Engineer: The target is acyl-coenzyme A thioesterase THEM4 from Corallincola: MNPLTLGLGFSTTSASSVAADCRITAAWQGYSGIMHGGVISTLLDAAMTHCLFHHGVKALTAELNVKFVRPVAVGLQLHVSAALVKQRRAVFWLNAELADSSAIYATAAAKFVRAEC

The starting binder is this minibinder: SSEDKLILSNRFITFLRGFIAALPYEAAIKNGENFEEKTVKITLDSPVIFSPDELKKVYEKYVKELKEKDPEYFEKTKDFLKEFYKEYEKFYSS

The two are predicted to dock like this:
């Protein structure tokens, strides 16, 4: 499994956004057949990181705010998406969501800073 | 590249912190509580490129914190955490 994408195939959905299909498997569960919150946060962070990669930007998460809206049952077919909201110099603000056509399950807002050695 | 390793380190720390930060959400799931929106915030310092030994020490620190905070949850998730660490170690070293 590629930890940068969590094995998902991200593709562009606009000049500033990406998405991937996401089937929720038992390997990602915490309690009672529900997707683990830590995996949810990691997935949303991965989507935003990849969104920046698509724009030719390598950046580090500086702040991540995750909102858990509703439980994510194993077996659901969802999509994860991310979009660049704003950029000021080396700082980037992104949003991400984990959703299907009927509901939003989780969202994230994050601040990234350009990675420089 | 050094930038790639910084990003991997940053993603690894975000993963570990996310597991700790999600404990209130996991408690609500476990207890069948009315699910109001739960919000967590993770802030990160600039990461450094880890040696393999440093990567292992960071992993063990967060696993110990999880075990102390919620032993039942730790036992349920420990194999997943170990497999995720092993995947990061592989990619971090390549």
């Amino acid at each position: 499994m590629n930890p940068l994408t969590l094995g998902l195939g991200f593709s562009t959905t606009s000049a500033s956004s990406v998405a991937a299909d996401c089937r929720i498997t038992a390997a990602w569960q915490g309690y009672s057949g529900i997707m683990h919150g830590g995996v949810i946060s990691t997935l949303l962070d991965a989507a935003m990181t990849h969104c920046l990669f698509h724009h030719g930007v390598k950046a580090l998460t500086a702040e991540l705010n995750v909102k858990f809206v509703r439980p994510v049952a194993v077996g659901l077919q969802l999509h994860v998406s991310a979009a660049l909201v704003k950029q000021r110099r080396a700082v980037f603000w992104l949003n991400a969501e984990l959703a299907d056509s009927s509901a939003i399950y989780a969202t994230a807002a994050a601040k990234f800073v350009r990675a420089e050695c | 590249s050094s930038e790639d390793k910084l990003i991997l380190s940053n993603r690894f720390i975000t993963f570990l912190r996310g597991f700790i930060a999600a404990l209130p959400y996991e408690a609500a799931i476990k207890n069948g509580e009315n699910f109001e929106e739960k919000t967590v915030k993770i802030t990160l310092d600039s990461p450094v490129i880890f040696s393999p030994d440093e990567l292992k020490k960071v992993y063990e620190k967060y696993v110990k914190e999880l075990k102390e905070k919620d032993p039942e949850y730790f036992e349920k998730t420990k194999d997943f955490l170990k497999e995720f660490y092993k995947e990061y170690e592989k990619f971090y070293s390549s």

Analyst: Every structure and binding outcome here is computed rather than measured.

Engineer: With the starting binder as the template, what does the first change, E36L, do?

Analyst: Predicted affinity is about the same. This binder loop position goes from grazing target F68 to resting against target P71, but the new nonpolar contact brings no clear gain.

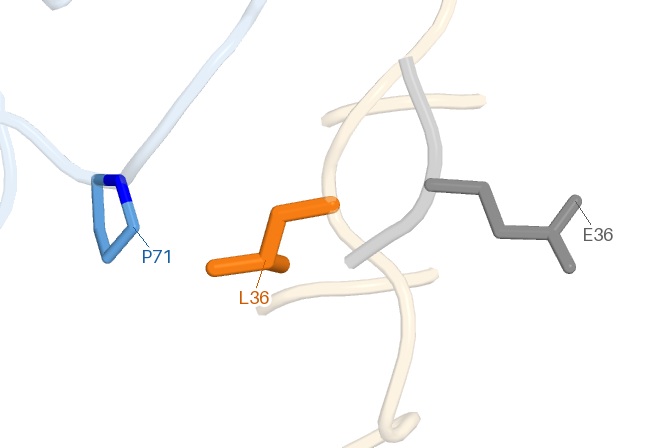
E36L near target P71, with the old binder laid onto the new pose, the old side chain gray, the new one orange and target residues blue. Each close-up shows one of several predicted models, with close polar atoms joined by dashes; some don't hold up in repeat predictions, and the text doesn't count them.

Engineer: What about P47Y, in another binder loop?

Analyst: It comes out level in the prediction. Proline and tyrosine both lie against target L60, so the larger ring finds no new partner.

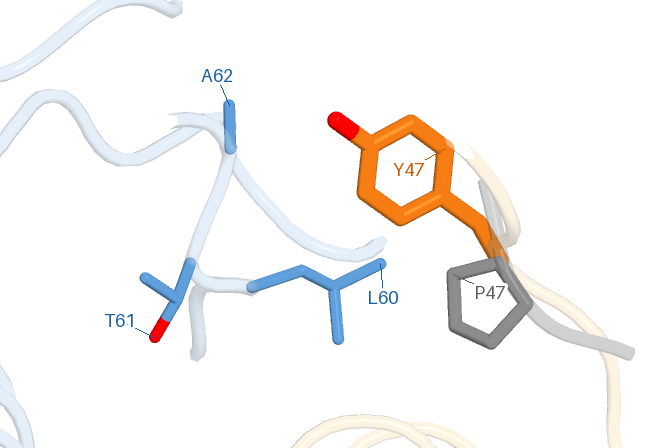
P47Y with target L60, T61 and A62.

Engineer: And L6F, in the binder's first helix?

Analyst: Predicted binding holds steady. Leucine only brushes target L60 and E116, and phenylalanine only brushes L60, so neither engages much.

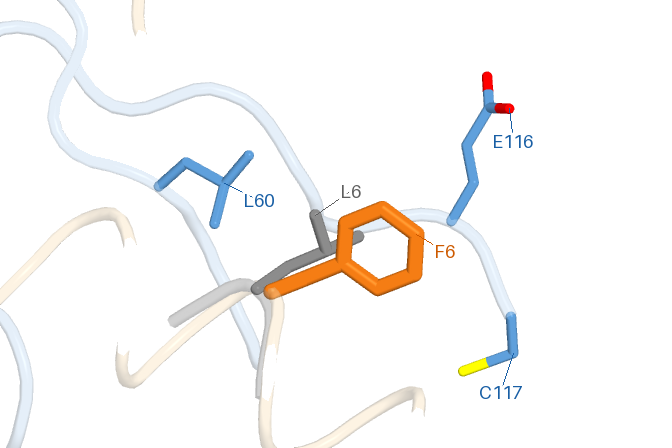
L6F with target L60, E116 and C117.

Engineer: How does L8I fare in that helix?

Analyst: The prediction hardly moves. Leucine rests on target L4, while isoleucine has no lasting target contact, which suggests that this contact is dispensable.

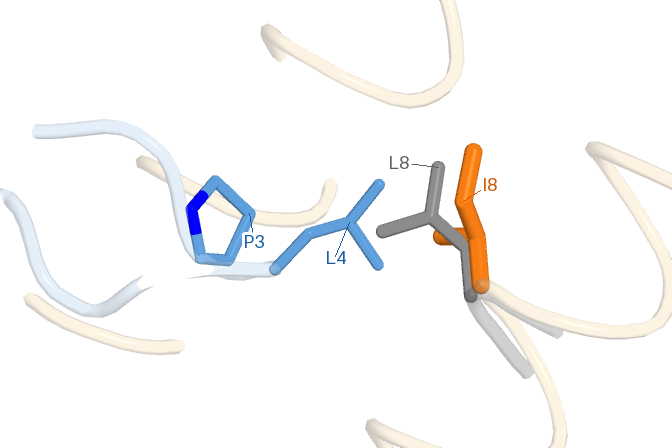
L8I with target P3 and L4.

Engineer: What happens with K38L, on the binder's strand?

Analyst: It ties with the template in the prediction. Both residues lean on target F68 and form a backbone hydrogen bond with it. Such strand pairing uses main-chain atoms, which may explain the tolerance.

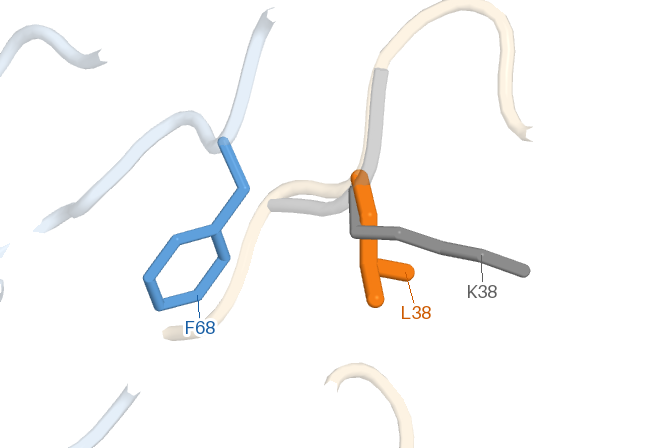
K38L with target F68.

Engineer: And V40I, along the same strand?

Analyst: Predicted affinity is essentially unchanged. Both beta-branched residues suit a strand, keep the backbone bond to target V66 and nestle against target V66 and F68.

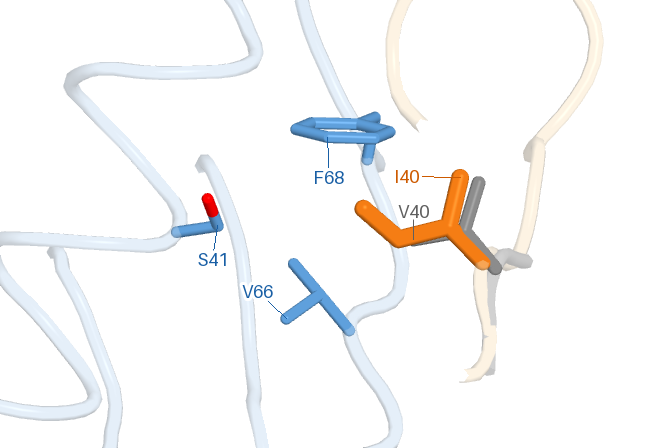
V40I with target S41, V66 and F68.

Engineer: What does E87D do in the binder's third helix?

Analyst: It makes no real difference to predicted binding. The shorter acid keeps the hydrogen bond to target M1's backbone and also settles against that residue. The template is still the starting sequence.

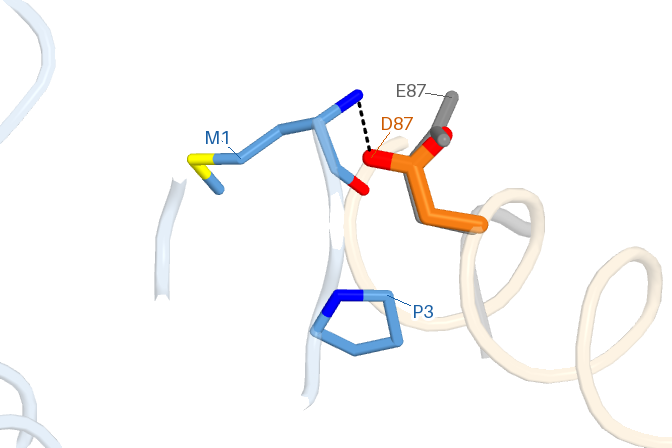
E87D with target M1 and P3.

Engineer: How about E26K, a charge reversal in the first helix?

Analyst: It is predicted to weaken binding. Glutamate lies against target Y31 and H36 and hydrogen-bonds to the backbone of target G37; lysine keeps only the Y31 contact. A carboxylate can accept a bond from a backbone NH and lysine's amine cannot, which probably explains the loss.

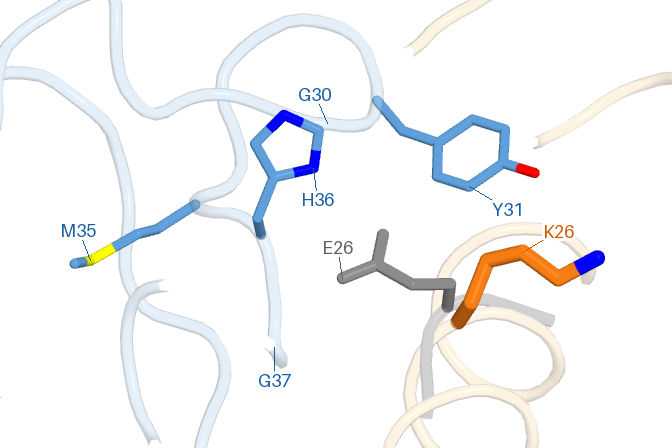
E26K with target G30, Y31, M35, H36 and G37.

Engineer: What comes of G18H, also in that helix?

Analyst: It comes out behind in the prediction. Glycine just skims target G38 and S41. Histidine presses against those and target T42, D45 and L64, and hydrogen-bonds to T42. However, binder N10 and R11 lose hydrogen bonds, and binder T14 leaves target D45. The ring may be crowding a close fit, so added contacts need not help.

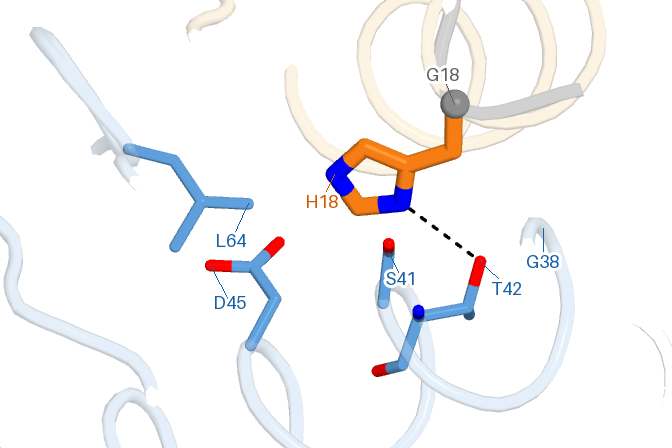
G18H with target G38, S41, T42, D45 and L64.

Engineer: And K76E, a charge reversal in the third helix?

Analyst: Predicted affinity is higher, and this becomes the template. Both residues lie against target G30 and Y31, but glutamate adds a hydrogen bond to Y31's backbone, plausibly because it offers an acceptor. Binder R11 also shifts from target L4 toward D45 and T49, so the gain may not be entirely local.

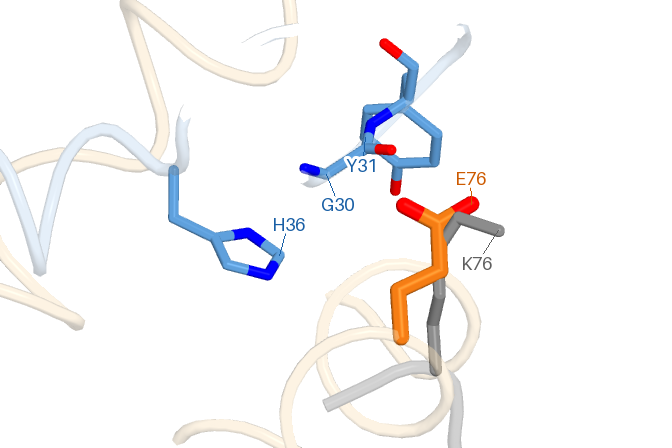
K76E with target G30, Y31 and H36.

Engineer: On that template, what does E3I do at the start of the first helix?

Analyst: It is predicted to strengthen binding. Glutamate only grazes target K58 and the tail from A115 to C117, whereas isoleucine sits against K58 and C117. A nonpolar side chain probably suits the cysteine and the lysine's hydrocarbon stem. The template now carries E3I+K76E.

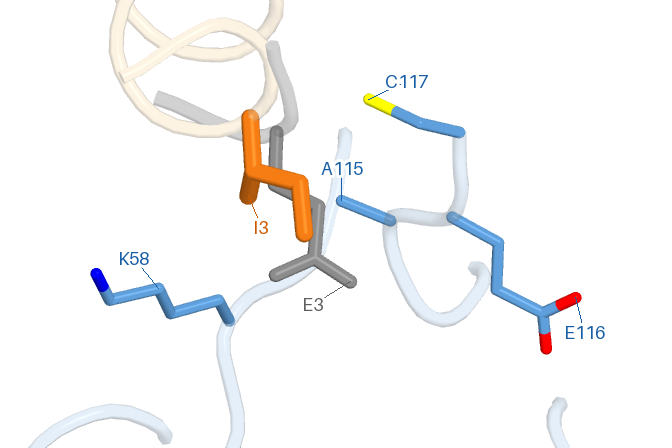
E3I with target K58, A115, E116 and C117.

Engineer: What about E37I, in the loop before the binder's strand?

Analyst: The prediction puts it on a par with the template. Glutamate's salt bridge to target K67 goes, and isoleucine merely brushes target K67 and F68. That charge pair seems to add little.

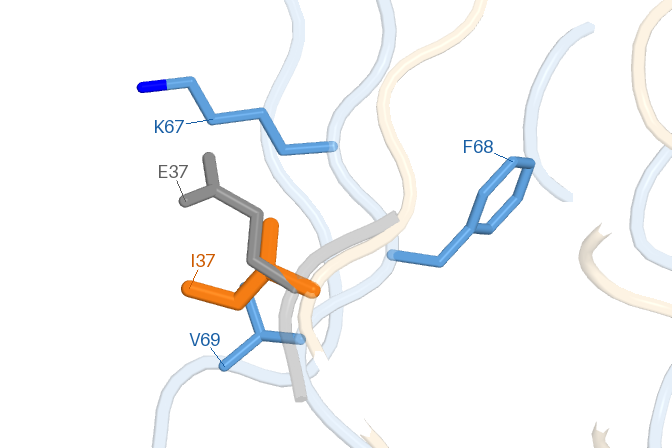
E37I with target K67, F68 and V69.

Engineer: How does Y88L fare in the third helix?

Analyst: It comes out far behind in the prediction. Tyrosine rests on target P3, while leucine holds no consistent target contact, and binder F91 loses target N2. Aromatic rings stack well on proline, so this one may anchor the target's N-terminal segment.

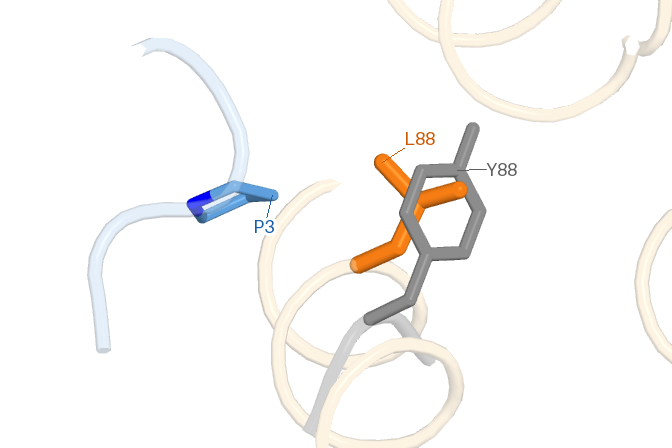
Y88L with target P3.

Engineer: And F35L, in the loop before the strand?

Analyst: Predicted affinity stays about where it is. Phenylalanine covers target F68, V69, R70 and P71. Leucine gives up V69 and keeps the rest, apparently enough for this patch.

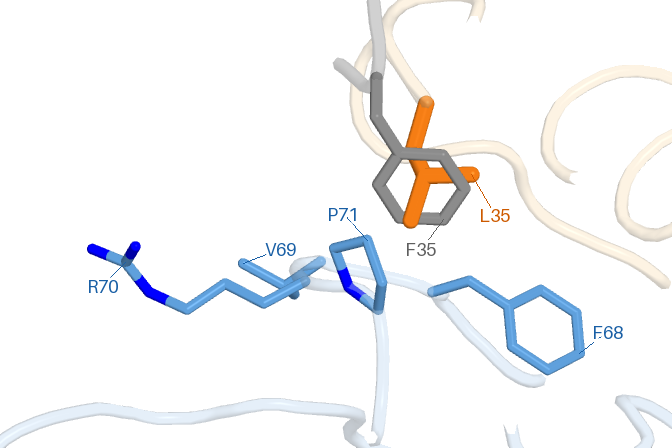
F35L with target F68, V69, R70 and P71.

Engineer: What does E36L do on the current template?

Analyst: Here it is predicted to weaken binding. Both residues only skim target F68, and leucine lacks the target P71 contact it makes in the first round. Binder A22 loses F68, but that also happens in a neutral comparison or may be incidental, so the contacts leave the drop unexplained.

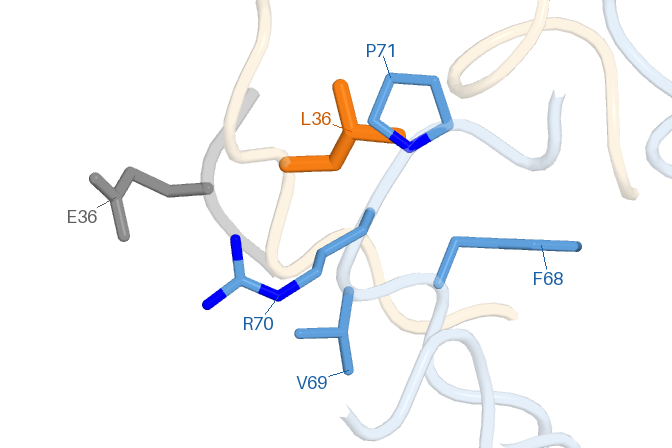
E36L with target F68, V69, R70 and P71.

Engineer: How about F35I, next door?

Analyst: It draws level in the prediction. Isoleucine covers the same target stretch as phenylalanine, F68 through P71. Together with the leucine result, this suggests that a sizeable hydrophobic group serves here, aromatic or not.

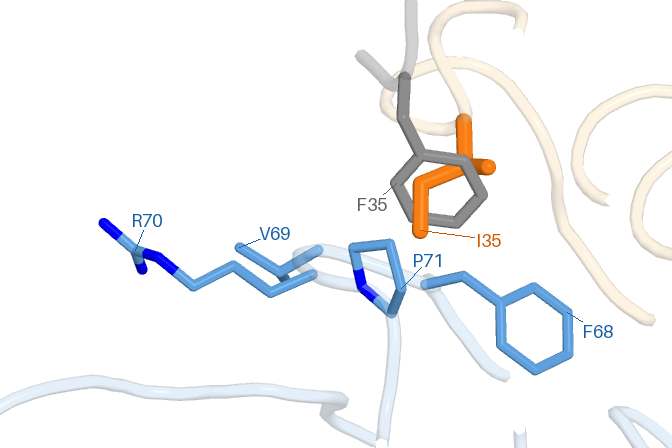
F35I with target F68, V69, R70 and P71.

Engineer: What happens with F15Y, in the first helix?

Analyst: Predicted affinity is much lower. Both rings rest on target T42, but binder Y73 loses a backbone bond to target Y31, and binder F80 loses target H36. The hydroxyl may lack room or a polar partner and so disturb the third helix, though the local contacts do not show the cause.

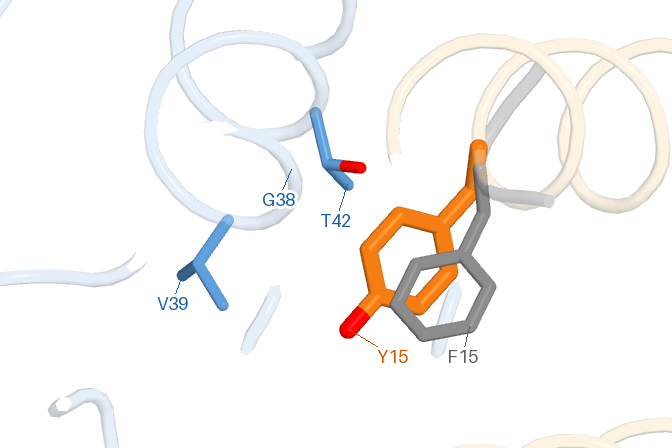
F15Y with target G38, V39 and T42.

Engineer: And L44N, on the binder's strand?

Analyst: That change comes out behind in the prediction. The backbone bond to target A62 survives, but leucine's contact with target T61 goes. Strand pairing alone seems insufficient here, and a polar amide is probably a poor substitute for the hydrophobic side chain.

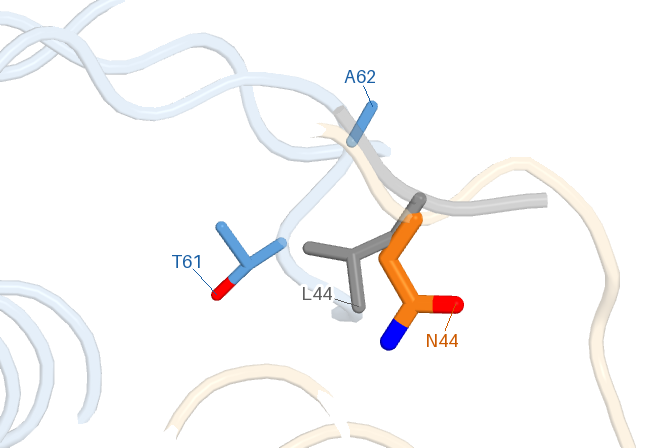
L44N with target T61 and A62.

Engineer: What does R11E do in the first helix?

Analyst: Predicted affinity is lower. Arginine lies along target L4, D45, A46 and T49 and forms a salt bridge with D45. Glutamate retains only L4, probably because it is shorter and is repelled by the aspartate.

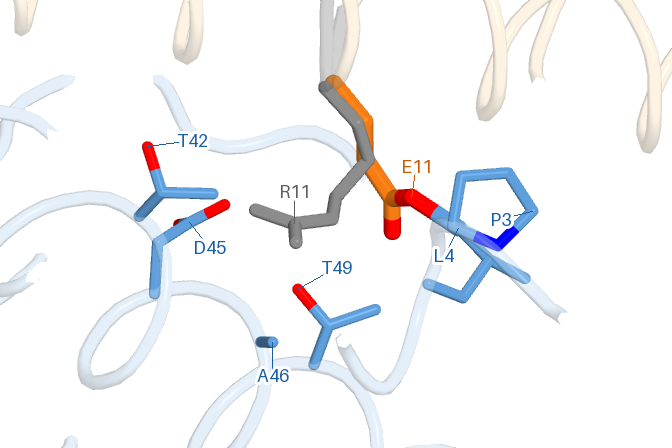
R11E with target P3, L4, T42, D45, A46 and T49.

Engineer: Which design is best overall?

Analyst: The template with E3I+K76E, which comes out far ahead of the start in the prediction and has a confidently modelled interface: SSIDKLILSNRFITFLRGFIAALPYEAAIKNGENFEEKTVKITLDSPVIFSPDELKKVYEKYVKELKEKDPEYFEETKDFLKEFYKEYEKFYSS

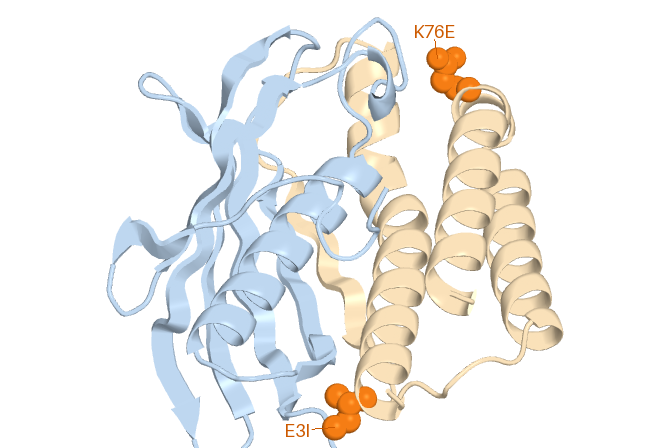
The whole final complex, with the target pale blue, the binder pale orange and the side chains that differ from the start as orange spheres.

Engineer: So what does this target want from a binder?

Analyst: The predictions favor a binder strand whose residues 38, 40, 42 and 44 pair with the backbone of target F68, V66, L64 and A62, with hydrophobic L44 against target T61. In the first helix, they favor nonpolar I3 by target K58 and C117, positive R11 facing target D45, F15 on target T42, tiny G18 near target G38 and S41, and acidic E26 at target G37's backbone. In the third helix, they favor acidic E76 beside target G30 and Y31, and aromatic Y88 on target P3.

Binder position 35 accepts phenylalanine, leucine or isoleucine, and positions 6, 8, 37, 38, 40, 47 and 87 tolerate the changes tried. The predictions argue against reversing the charge of binder R11 or E26, adding a hydroxyl at 15, putting a bulky ring at 18, placing leucine at 36 in this template, making 44 polar, or trading the ring at 88 for leucine.